# Changing a minibinder against a metallo-beta-lactamase domain protein

The target is a bacterial metallo-beta-lactamase domain-containing protein.

Target sequence: MVVMTHLHRDHVGWNLSAQGTKFVPTFPNARYWMSETDWKACHDADVQPARFPNAPSCVWPLEQLGLIEFMRGEHAITRELTAVPTPGHTPGHVSILITSGNERALVLGDAAHSPVQIENPDWVSRADMDPDLTRQTRRALIERLDREQILVAAGHFEAPGFGRIVRLEGRRYWRGL

Starting binder sequence: MRRYRVELLAEDGDVELVLPSPVITERELRRIAARIIELYGGSARVEEEEDEIRYEFPSGRTLVLILVEQ

Folding the sequences together gives this model.
């Protein structure tokens, strides 16, 4: 399976390759899981060219191939993988909760791009399609990650890209492993 | 009263992150700078200009404090 946190250019570029006038899936036997909300957003003519420029070549052809699975709300993909809505960076952005026994980890996606944003959720990225919603989402997410002590996998953070939220003197800090 | 726009620049000089509201206390500016220094390598080269203070980190990122009109 291939699971996408959102449909921005840098997250979909490996889905398909051109072969003559048609698109061939990189993993022809895989299912491609994506947010239904982002699927709708990447078809919006006022949004698609600026925000999802690679959707016509890297996302849309997957429908004609019958390879798409949609995530709607908080969505169990498998026993171990749950899509958690974390909207704002894109309308349908999800983070992926991985559960194994008593251990949980969250694949953050682009809900934050830097540890700076974990420690102060008010920092705004220009990459965020809805900065106000992203900040709201980030505040709620940080509260949950702290309360439940979930390990965070943060692909955009400088090394280490794994860590937890810790509390020191009533403030939240990022602690990399 | 001095107010600062606070930006974090990527290695290529593009604005990566912005605080949406100007910071009005020097204590808060110092706290922000100190913590960002710690997150990005523990040291910074500081350059002060008339309307701007820059903290350049080993990673190539830069914290910029830009004086805005009062």
């Amino acid at each position: 399976m291939v699971v996408m946190t959102h449909l921005h250019r840098d997250h979909v570029g490996w889905n398909l390759s051109a072969q003559g006038t048609k698109f061939v899936p990189t993993f022809p036997n895989a299912r491609y899981w994506m947010s239904e909300t982002d699927w709708k957003a990447c078809h919006d003519a006022d949004v698609q060219p600026a925000r999802f420029p690679n959707a016509p070549s890297c996302v849309w052809p997957l429908e004609q191939l019958g390879l798409i699975e949609f995530m709607r709300g908080e969505h169990a993909i498998t026993r171990e993988l749950t899509a958690v809505p974390t909207p704002g960076h894109t309308p349908g952005h999800v983070s992926i909760l991985i559960t194994s026994g008593n251990e949980r980890a969250l694949v953050l996606g682009d809900a934050a791009h830097s540890p700076v944003q974990i420690e102060n959720p008010d920092w705004v990225s220009r990459a965020d399609m809805d900065p106000d919603l992203t900040r709201q989402t980030r505040r709620a997410l940080i509260e949950r990650l702290d309360r439940e002590q979930i390990l965070v996998a943060a692909g955009h953070f400088e090394a280490p890209g794994f860590g937890r939220i810790v509390r020191l003197e009533g403030r939240r800090y990022w602690r990399g492993l | 009263m001095r107010r600062y726009r606070v930006e974090l620049l990527a290695e290529d000089g593009d604005v990566e992150l912005v605080l949406p509201s100007p910071v009005i206390t020097e204590r808060e500016l110092r706290r922000i700078a100190a913590r960002i220094i710690e997150l990005y390598g523990g040291s910074a080269r500081v350059e002060e200009e008339e309307d701007e203070i820059r903290y350049e980190f080993p990673s190539g990122r830069t914290l910029v404090l830009i004086l805005v009109e009062q």

Every structure and every effect on binding described here is a computational prediction, not a measurement.

## S59A

Binder Ser59 sits in a loop and only grazes target Glu158. What happens when alanine takes away its hydroxyl?

The modelled interaction stays about the same, so the starting sequence remains the working design. Ala59 makes no lasting contact with the target, and the hydroxyl probably contributes little at this edge of the interface.

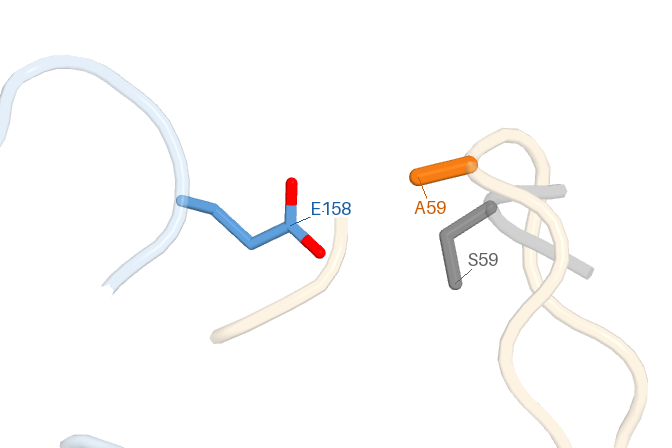
S59A beside target Glu158, with the old side chain in gray, the new one in orange and the target in blue. Each close-up shows one of several predicted models, with close polar atoms joined by dashes; a bond that most other predictions lack is treated as absent in the text.

## L8F + L17V + L19E + S59D

In the binder's first strand, Leu8 brushes target Val116 and Trp123. In the following loop, Leu17 rests on target Val116, Gln117, Trp123 and Ser125, and Leu19 on target Asp122 and Trp123. How does a mutant fare that changes these leucines along with Ser59?

The result is a predicted loss, and the changes are dropped. Phe8 settles against target Val116, but Val17 and Glu19 hardly reach the target, and Asp59 puts a negative charge near target Glu158. Lost loop packing and charge repulsion are both plausible causes, though this mutant cannot separate them.

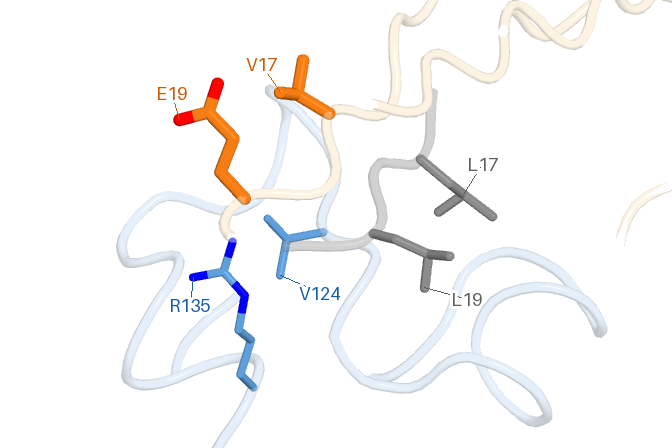
L17V and L19E with target Val124 and Arg135, the old binder overlaid on the new pose.

## P20V

Pro20, in the same binder loop as Leu17, leans against target Val124. What does valine do here?

The modelled interaction gets stronger, and P20V enters the working design. The binder shifts, Val20 forms a backbone hydrogen bond with target Val124, and binder Val18 now pairs with the backbone of target Arg126. Binder Leu17 moves to target His113. Proline lacks a backbone NH, so replacing it probably lets the loop pair with the target much as a strand would.

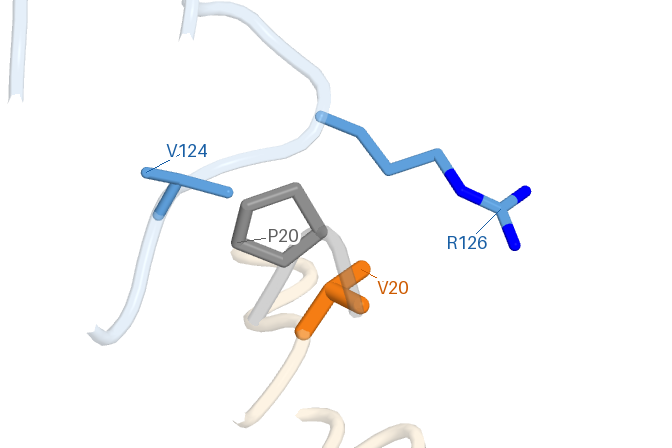
P20V with target Val124 and Arg126, the old binder overlaid on the new pose.

## V20F

Binder Val20 holds target Val124 through its backbone. Does a large aromatic side chain make a difference?

Predicted binding is essentially unchanged, and valine stays. Phe20 keeps the hydrogen bond and also lies against target Arg126, which suggests that the backbone matters more here than extra side-chain contact.

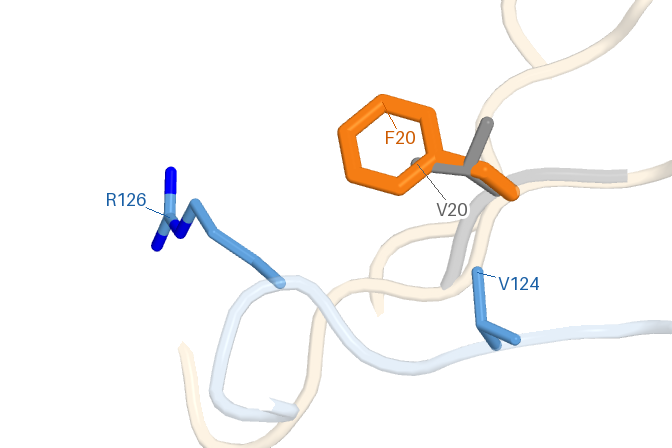
V20F with target Val124 and Arg126.

## V18H

Binder Val18 rests against target Arg126 and pairs with its backbone. How does histidine compare?

The two come out about level in the prediction, so Val18 remains. His18 preserves both contacts and adds a hydrogen bond to the backbone of target Ala127. Contacts elsewhere come and go, perhaps offsetting any benefit.

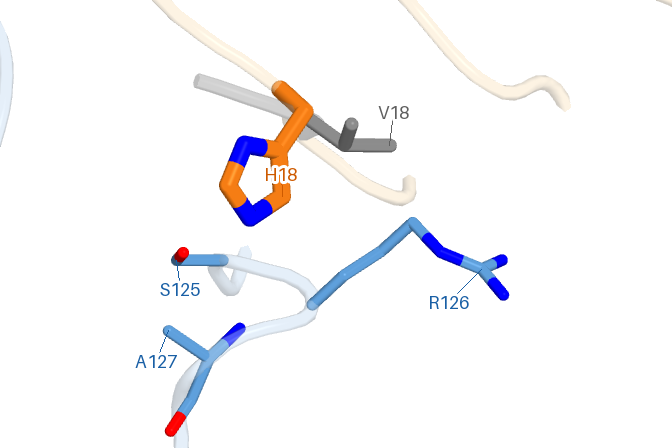
V18H with target Ser125, Arg126 and Ala127.

## V15E + I32V + L39Y + E50D

Binder loop residues Val15 and Glu50 have no stable target partners. On the binder's helix, Ile32 touches target Asn120 and Trp123, and Leu39 touches target Pro115. What follows from changing all four?

This mutant brings a predicted gain and becomes the working design. Glu15 makes a backbone hydrogen bond to target Ser125 and lies against Arg126. Val32 still meets target Trp123, Tyr39 still meets target Pro115, and Asp50 remains without a partner.

The pose also shifts: binder Glu7 forms a salt bridge with target Arg126, and binder Glu16 hydrogen-bonds to target His8 and His89. These polar contacts may explain the gain, but no single change can take the credit.

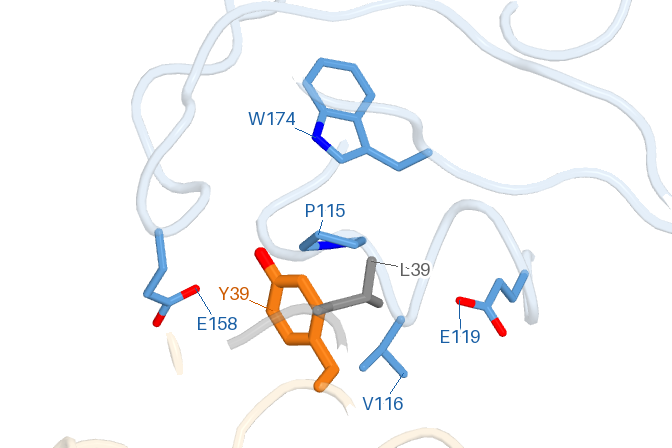
L39Y with target Pro115, Val116, Glu119, Glu158 and Trp174.

## V6S + V20Q + S21W + R31W

Binder Val6, in the first strand, and Ser21, in the loop, both touch target Trp123, while Val20 pairs with target Val124. On the helix, Arg31 hydrogen-bonds to target Asn120 and lies against the like-charged target Arg171. What if the valines become polar and the other two become tryptophan?

The modelled interaction gets far weaker, and the mutant is discarded. The binder can no longer be placed reliably, so there are no new contacts to interpret. Crowding around target Trp123 is one possible cause.

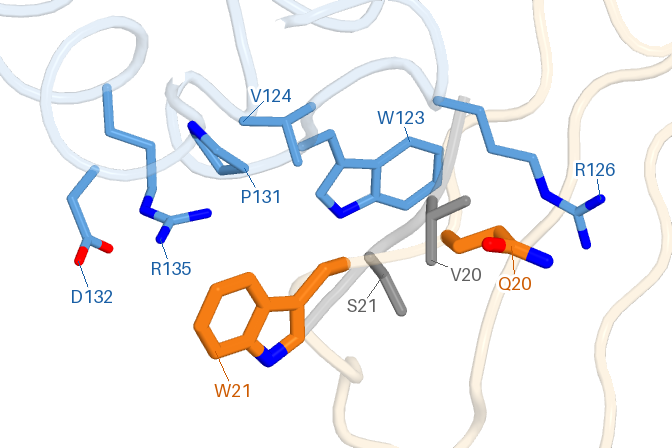
V20Q and S21W with target Trp123, Val124, Arg126, Pro131, Asp132 and Arg135.

## E16N + L17N + P22Q + Y40Q

In the binder loop, Glu16 hydrogen-bonds to target His8, His89, His113 and Ser125, Leu17 sits against target His113 and His156, and Pro22 meets target Asp122. On the helix, Tyr40 hydrogen-bonds to target Ser114 and rests on Glu158. How do amide side chains fare in these places?

They produce a large predicted loss, and none is kept. In the shifted pose, Asn16 and Asn17 lose hold of the target, Gln40 only skims target Glu158, and Gln22 moves to target Trp123. Giving up the histidine contacts and the tyrosine's hydrogen bond is a likely reason, though each change's share is unknown.

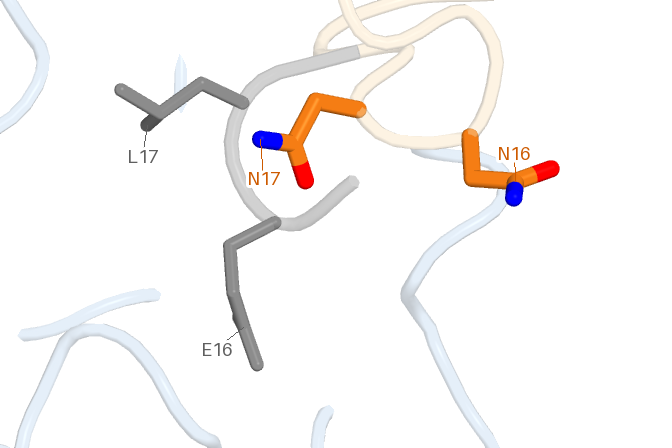
E16N and L17N, the old binder overlaid on the new pose, with no target residue near enough to draw.

## S21V

Binder Ser21 lies against target Trp123. What happens with a nonpolar valine beside that ring?

The modelled interaction weakens, so serine stays. Val21 still touches the ring, but binder Val6 loses it. The salt bridge from binder Glu7 to target Arg126 also goes, as does the hydrogen bond from binder Glu15 to target Ser125. A branched side chain may nudge the loop and strand out of position.

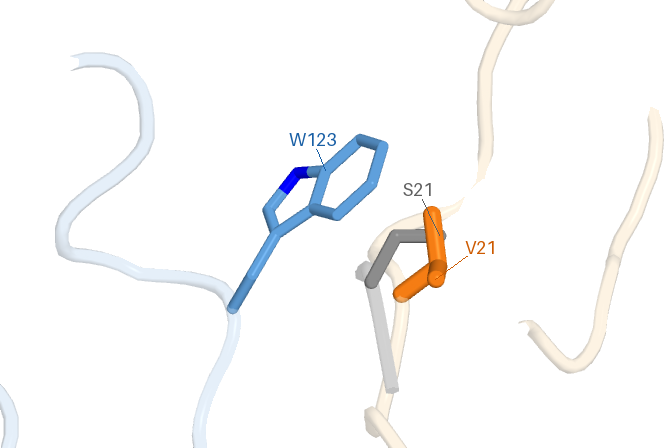
S21V with target Trp123.

## I36W

Ile36, on the binder's helix, nestles against target Val116 and Trp123. How does this hydrophobic patch respond to tryptophan?

The predicted loss is large, and Ile36 is retained. Trp36 touches target Val116 but not Trp123, and binder Glu15, Glu16 and Arg31 lose hydrogen bonds to target Ser125, His113 and Asn120, respectively. The ring is probably too bulky for the space, disturbing both helix and loop.

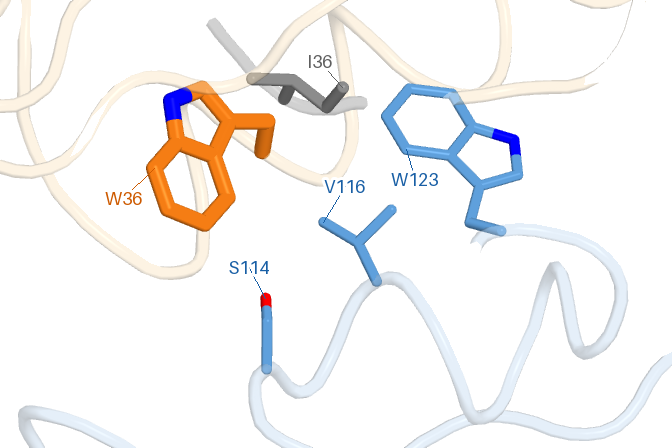
I36W with target Ser114, Val116 and Trp123.

## V18D

Binder Val18 runs alongside target Arg126, backbone bonded to backbone. Does a negative charge next to that arginine matter?

The prediction hardly moves, and the working design keeps valine. Asp18 makes the same contacts without forming a salt bridge, which may be why its charge adds nothing.

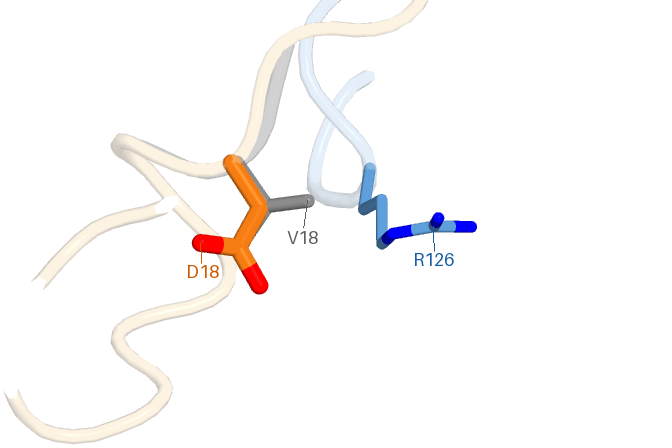
V18D with target Arg126.

## V6A

Binder Val6 reaches from the first strand to target Trp123. What comes of trimming it to alanine?

The modelled interaction strengthens, and V6A is carried forward. Ala6 still touches the tryptophan, binder Arg35 gains packing against target Glu119, and binder Glu15 loses its packing against target Arg126. The smaller side chain may let the ring fit more comfortably, but the contacts do not clearly explain the gain.

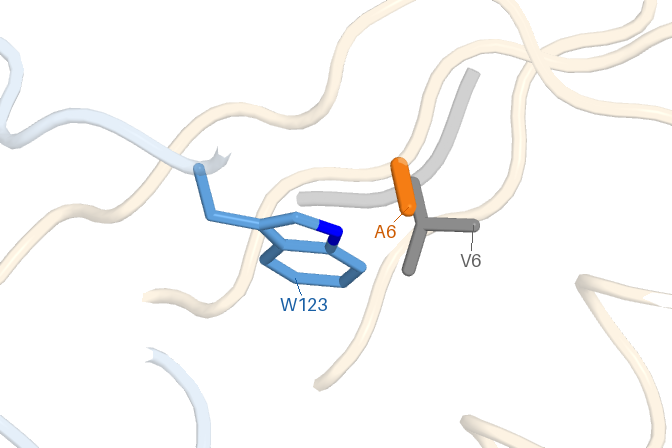
V6A with target Trp123.

## V18D again

Binder Val18 still lies against target Arg126 and bonds to its backbone. Does aspartate behave differently now that the binder has Ala6?

Once more there is no appreciable predicted change, and Val18 stays. Asp18 keeps the same contacts, while binder Val20 now also touches target Arg126. The backbone pairing again seems to be what counts.

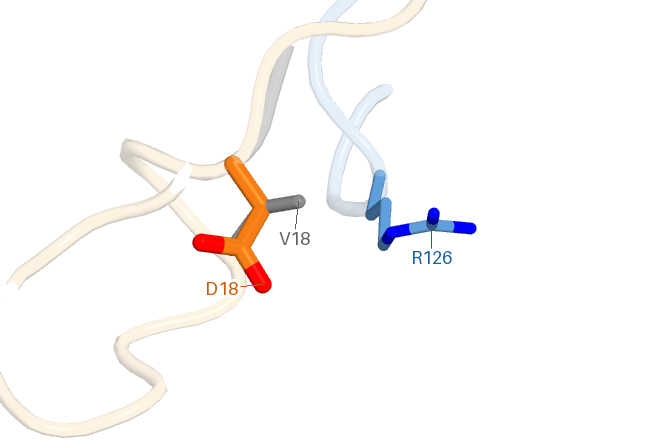
V18D beside target Arg126.

## S43T

Ser43 lies in a binder loop with no regular target contact. What is the effect of threonine's extra methyl group?

The modelled interaction holds steady, and the change is not adopted. Thr43 does not engage the target either, so the position probably has little influence on the interface.

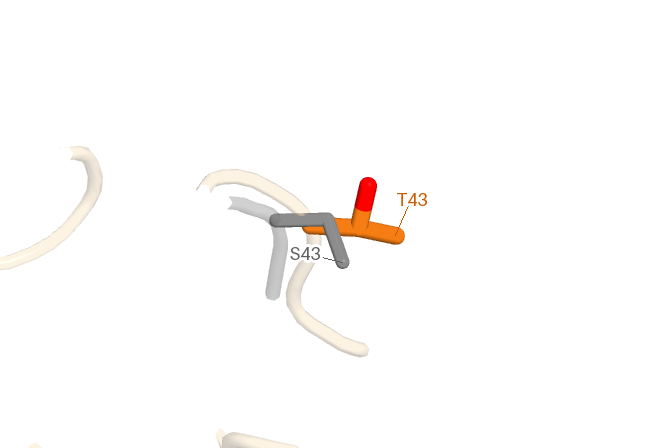
S43T, with no target residue near enough to draw.

## R35E

Arg35, on the binder's helix, forms a salt bridge with target Glu119 and lies against target Tyr173. What happens when its charge is reversed?

A predicted loss follows, so arginine remains. Glu35 still touches target Glu119 but no longer meets Tyr173. Trading attraction for repulsion, together with the lost packing, is the likely cause.

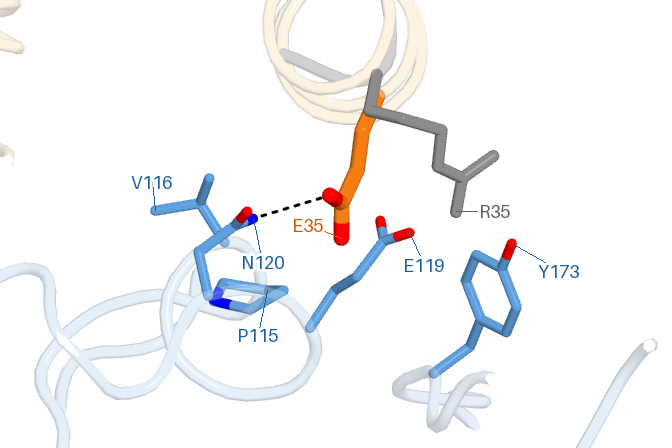
R35E with target Pro115, Val116, Glu119, Asn120 and Tyr173.

## V20D

Binder Val20 pairs with the backbone of target Val124. How does aspartate do at this position?

Predicted binding is much as before, and valine is kept. Asp20 retains the backbone bond and adds a salt bridge with target Arg126. The cost of stripping water from the charged groups may cancel their attraction.

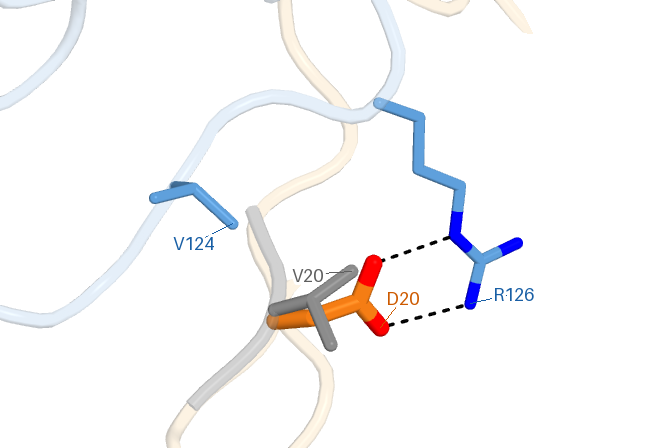
V20D with target Val124 and Arg126.

## V18R

Binder Val18 has both packing and a backbone hydrogen bond with target Arg126. What if it becomes an arginine itself?

There is neither a clear predicted gain nor a loss, and the working design stands. Arg18 keeps both contacts despite the like charges, although binder Glu7 loses its salt bridge with target Arg126. With valine, histidine, aspartate and arginine all faring alike, position 18 appears to work through its backbone.

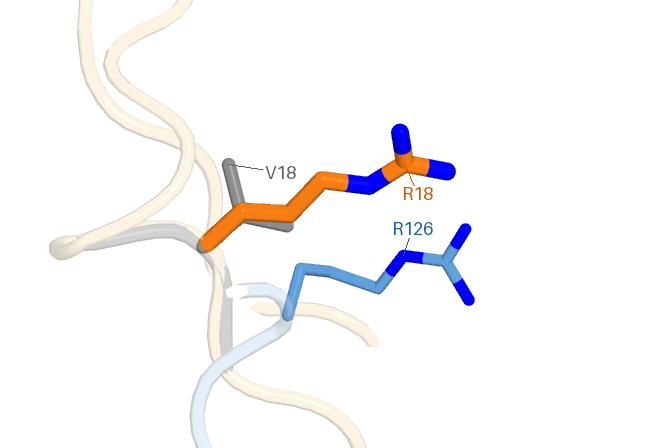
V18R with target Arg126.

## The final design

The best design overall carries V6A + V15E + P20V + I32V + L39Y + E50D. Its modelled interaction is far stronger than that of the starting binder, and its interface is predicted with confidence.

Final binder sequence: MRRYRAELLAEDGDEELVLVSPVITERELRRVAARIIEYYGGSARVEEEDDEIRYEFPSGRTLVLILVEQ

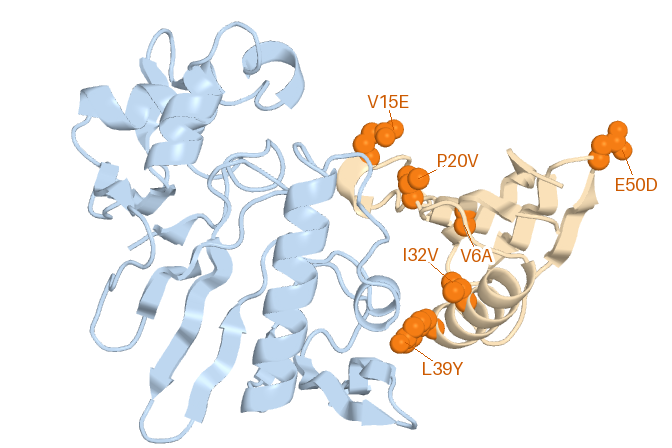
The whole final complex, with the target in pale blue, the binder in pale orange and side chains that differ from the start as orange spheres.

## What this target wants from a binder

The predictions favor a binder loop whose backbone pairs with target Val124 and Arg126 through positions 20 and 18. Proline is best avoided at 20. Otherwise both positions accept varied side chains, and extra contacts there bring no clear predicted gain.

Around target Val116 and Trp123, the predictions favor modest size: alanine at binder position 6, serine at 21 and isoleucine at 36, with Val32 and Leu63 completing the packing. Valine at 21 and especially tryptophan at 36 are changes to avoid.

On the binder's helix, position 35 is predicted to do better with arginine than with an acid facing target Glu119, which also takes a hydrogen bond from binder Tyr39 in the final model. Binder Glu16 and Leu17 supply hydrogen bonds and nonpolar packing to the target's histidine cluster, and binder Tyr40 bonds to target Ser114. These residues look worth keeping, as does binder Leu19 against target Gln117 and Ser125, although the evidence for the tyrosines, Glu16 and the two leucines comes only from mutants with several changes at once.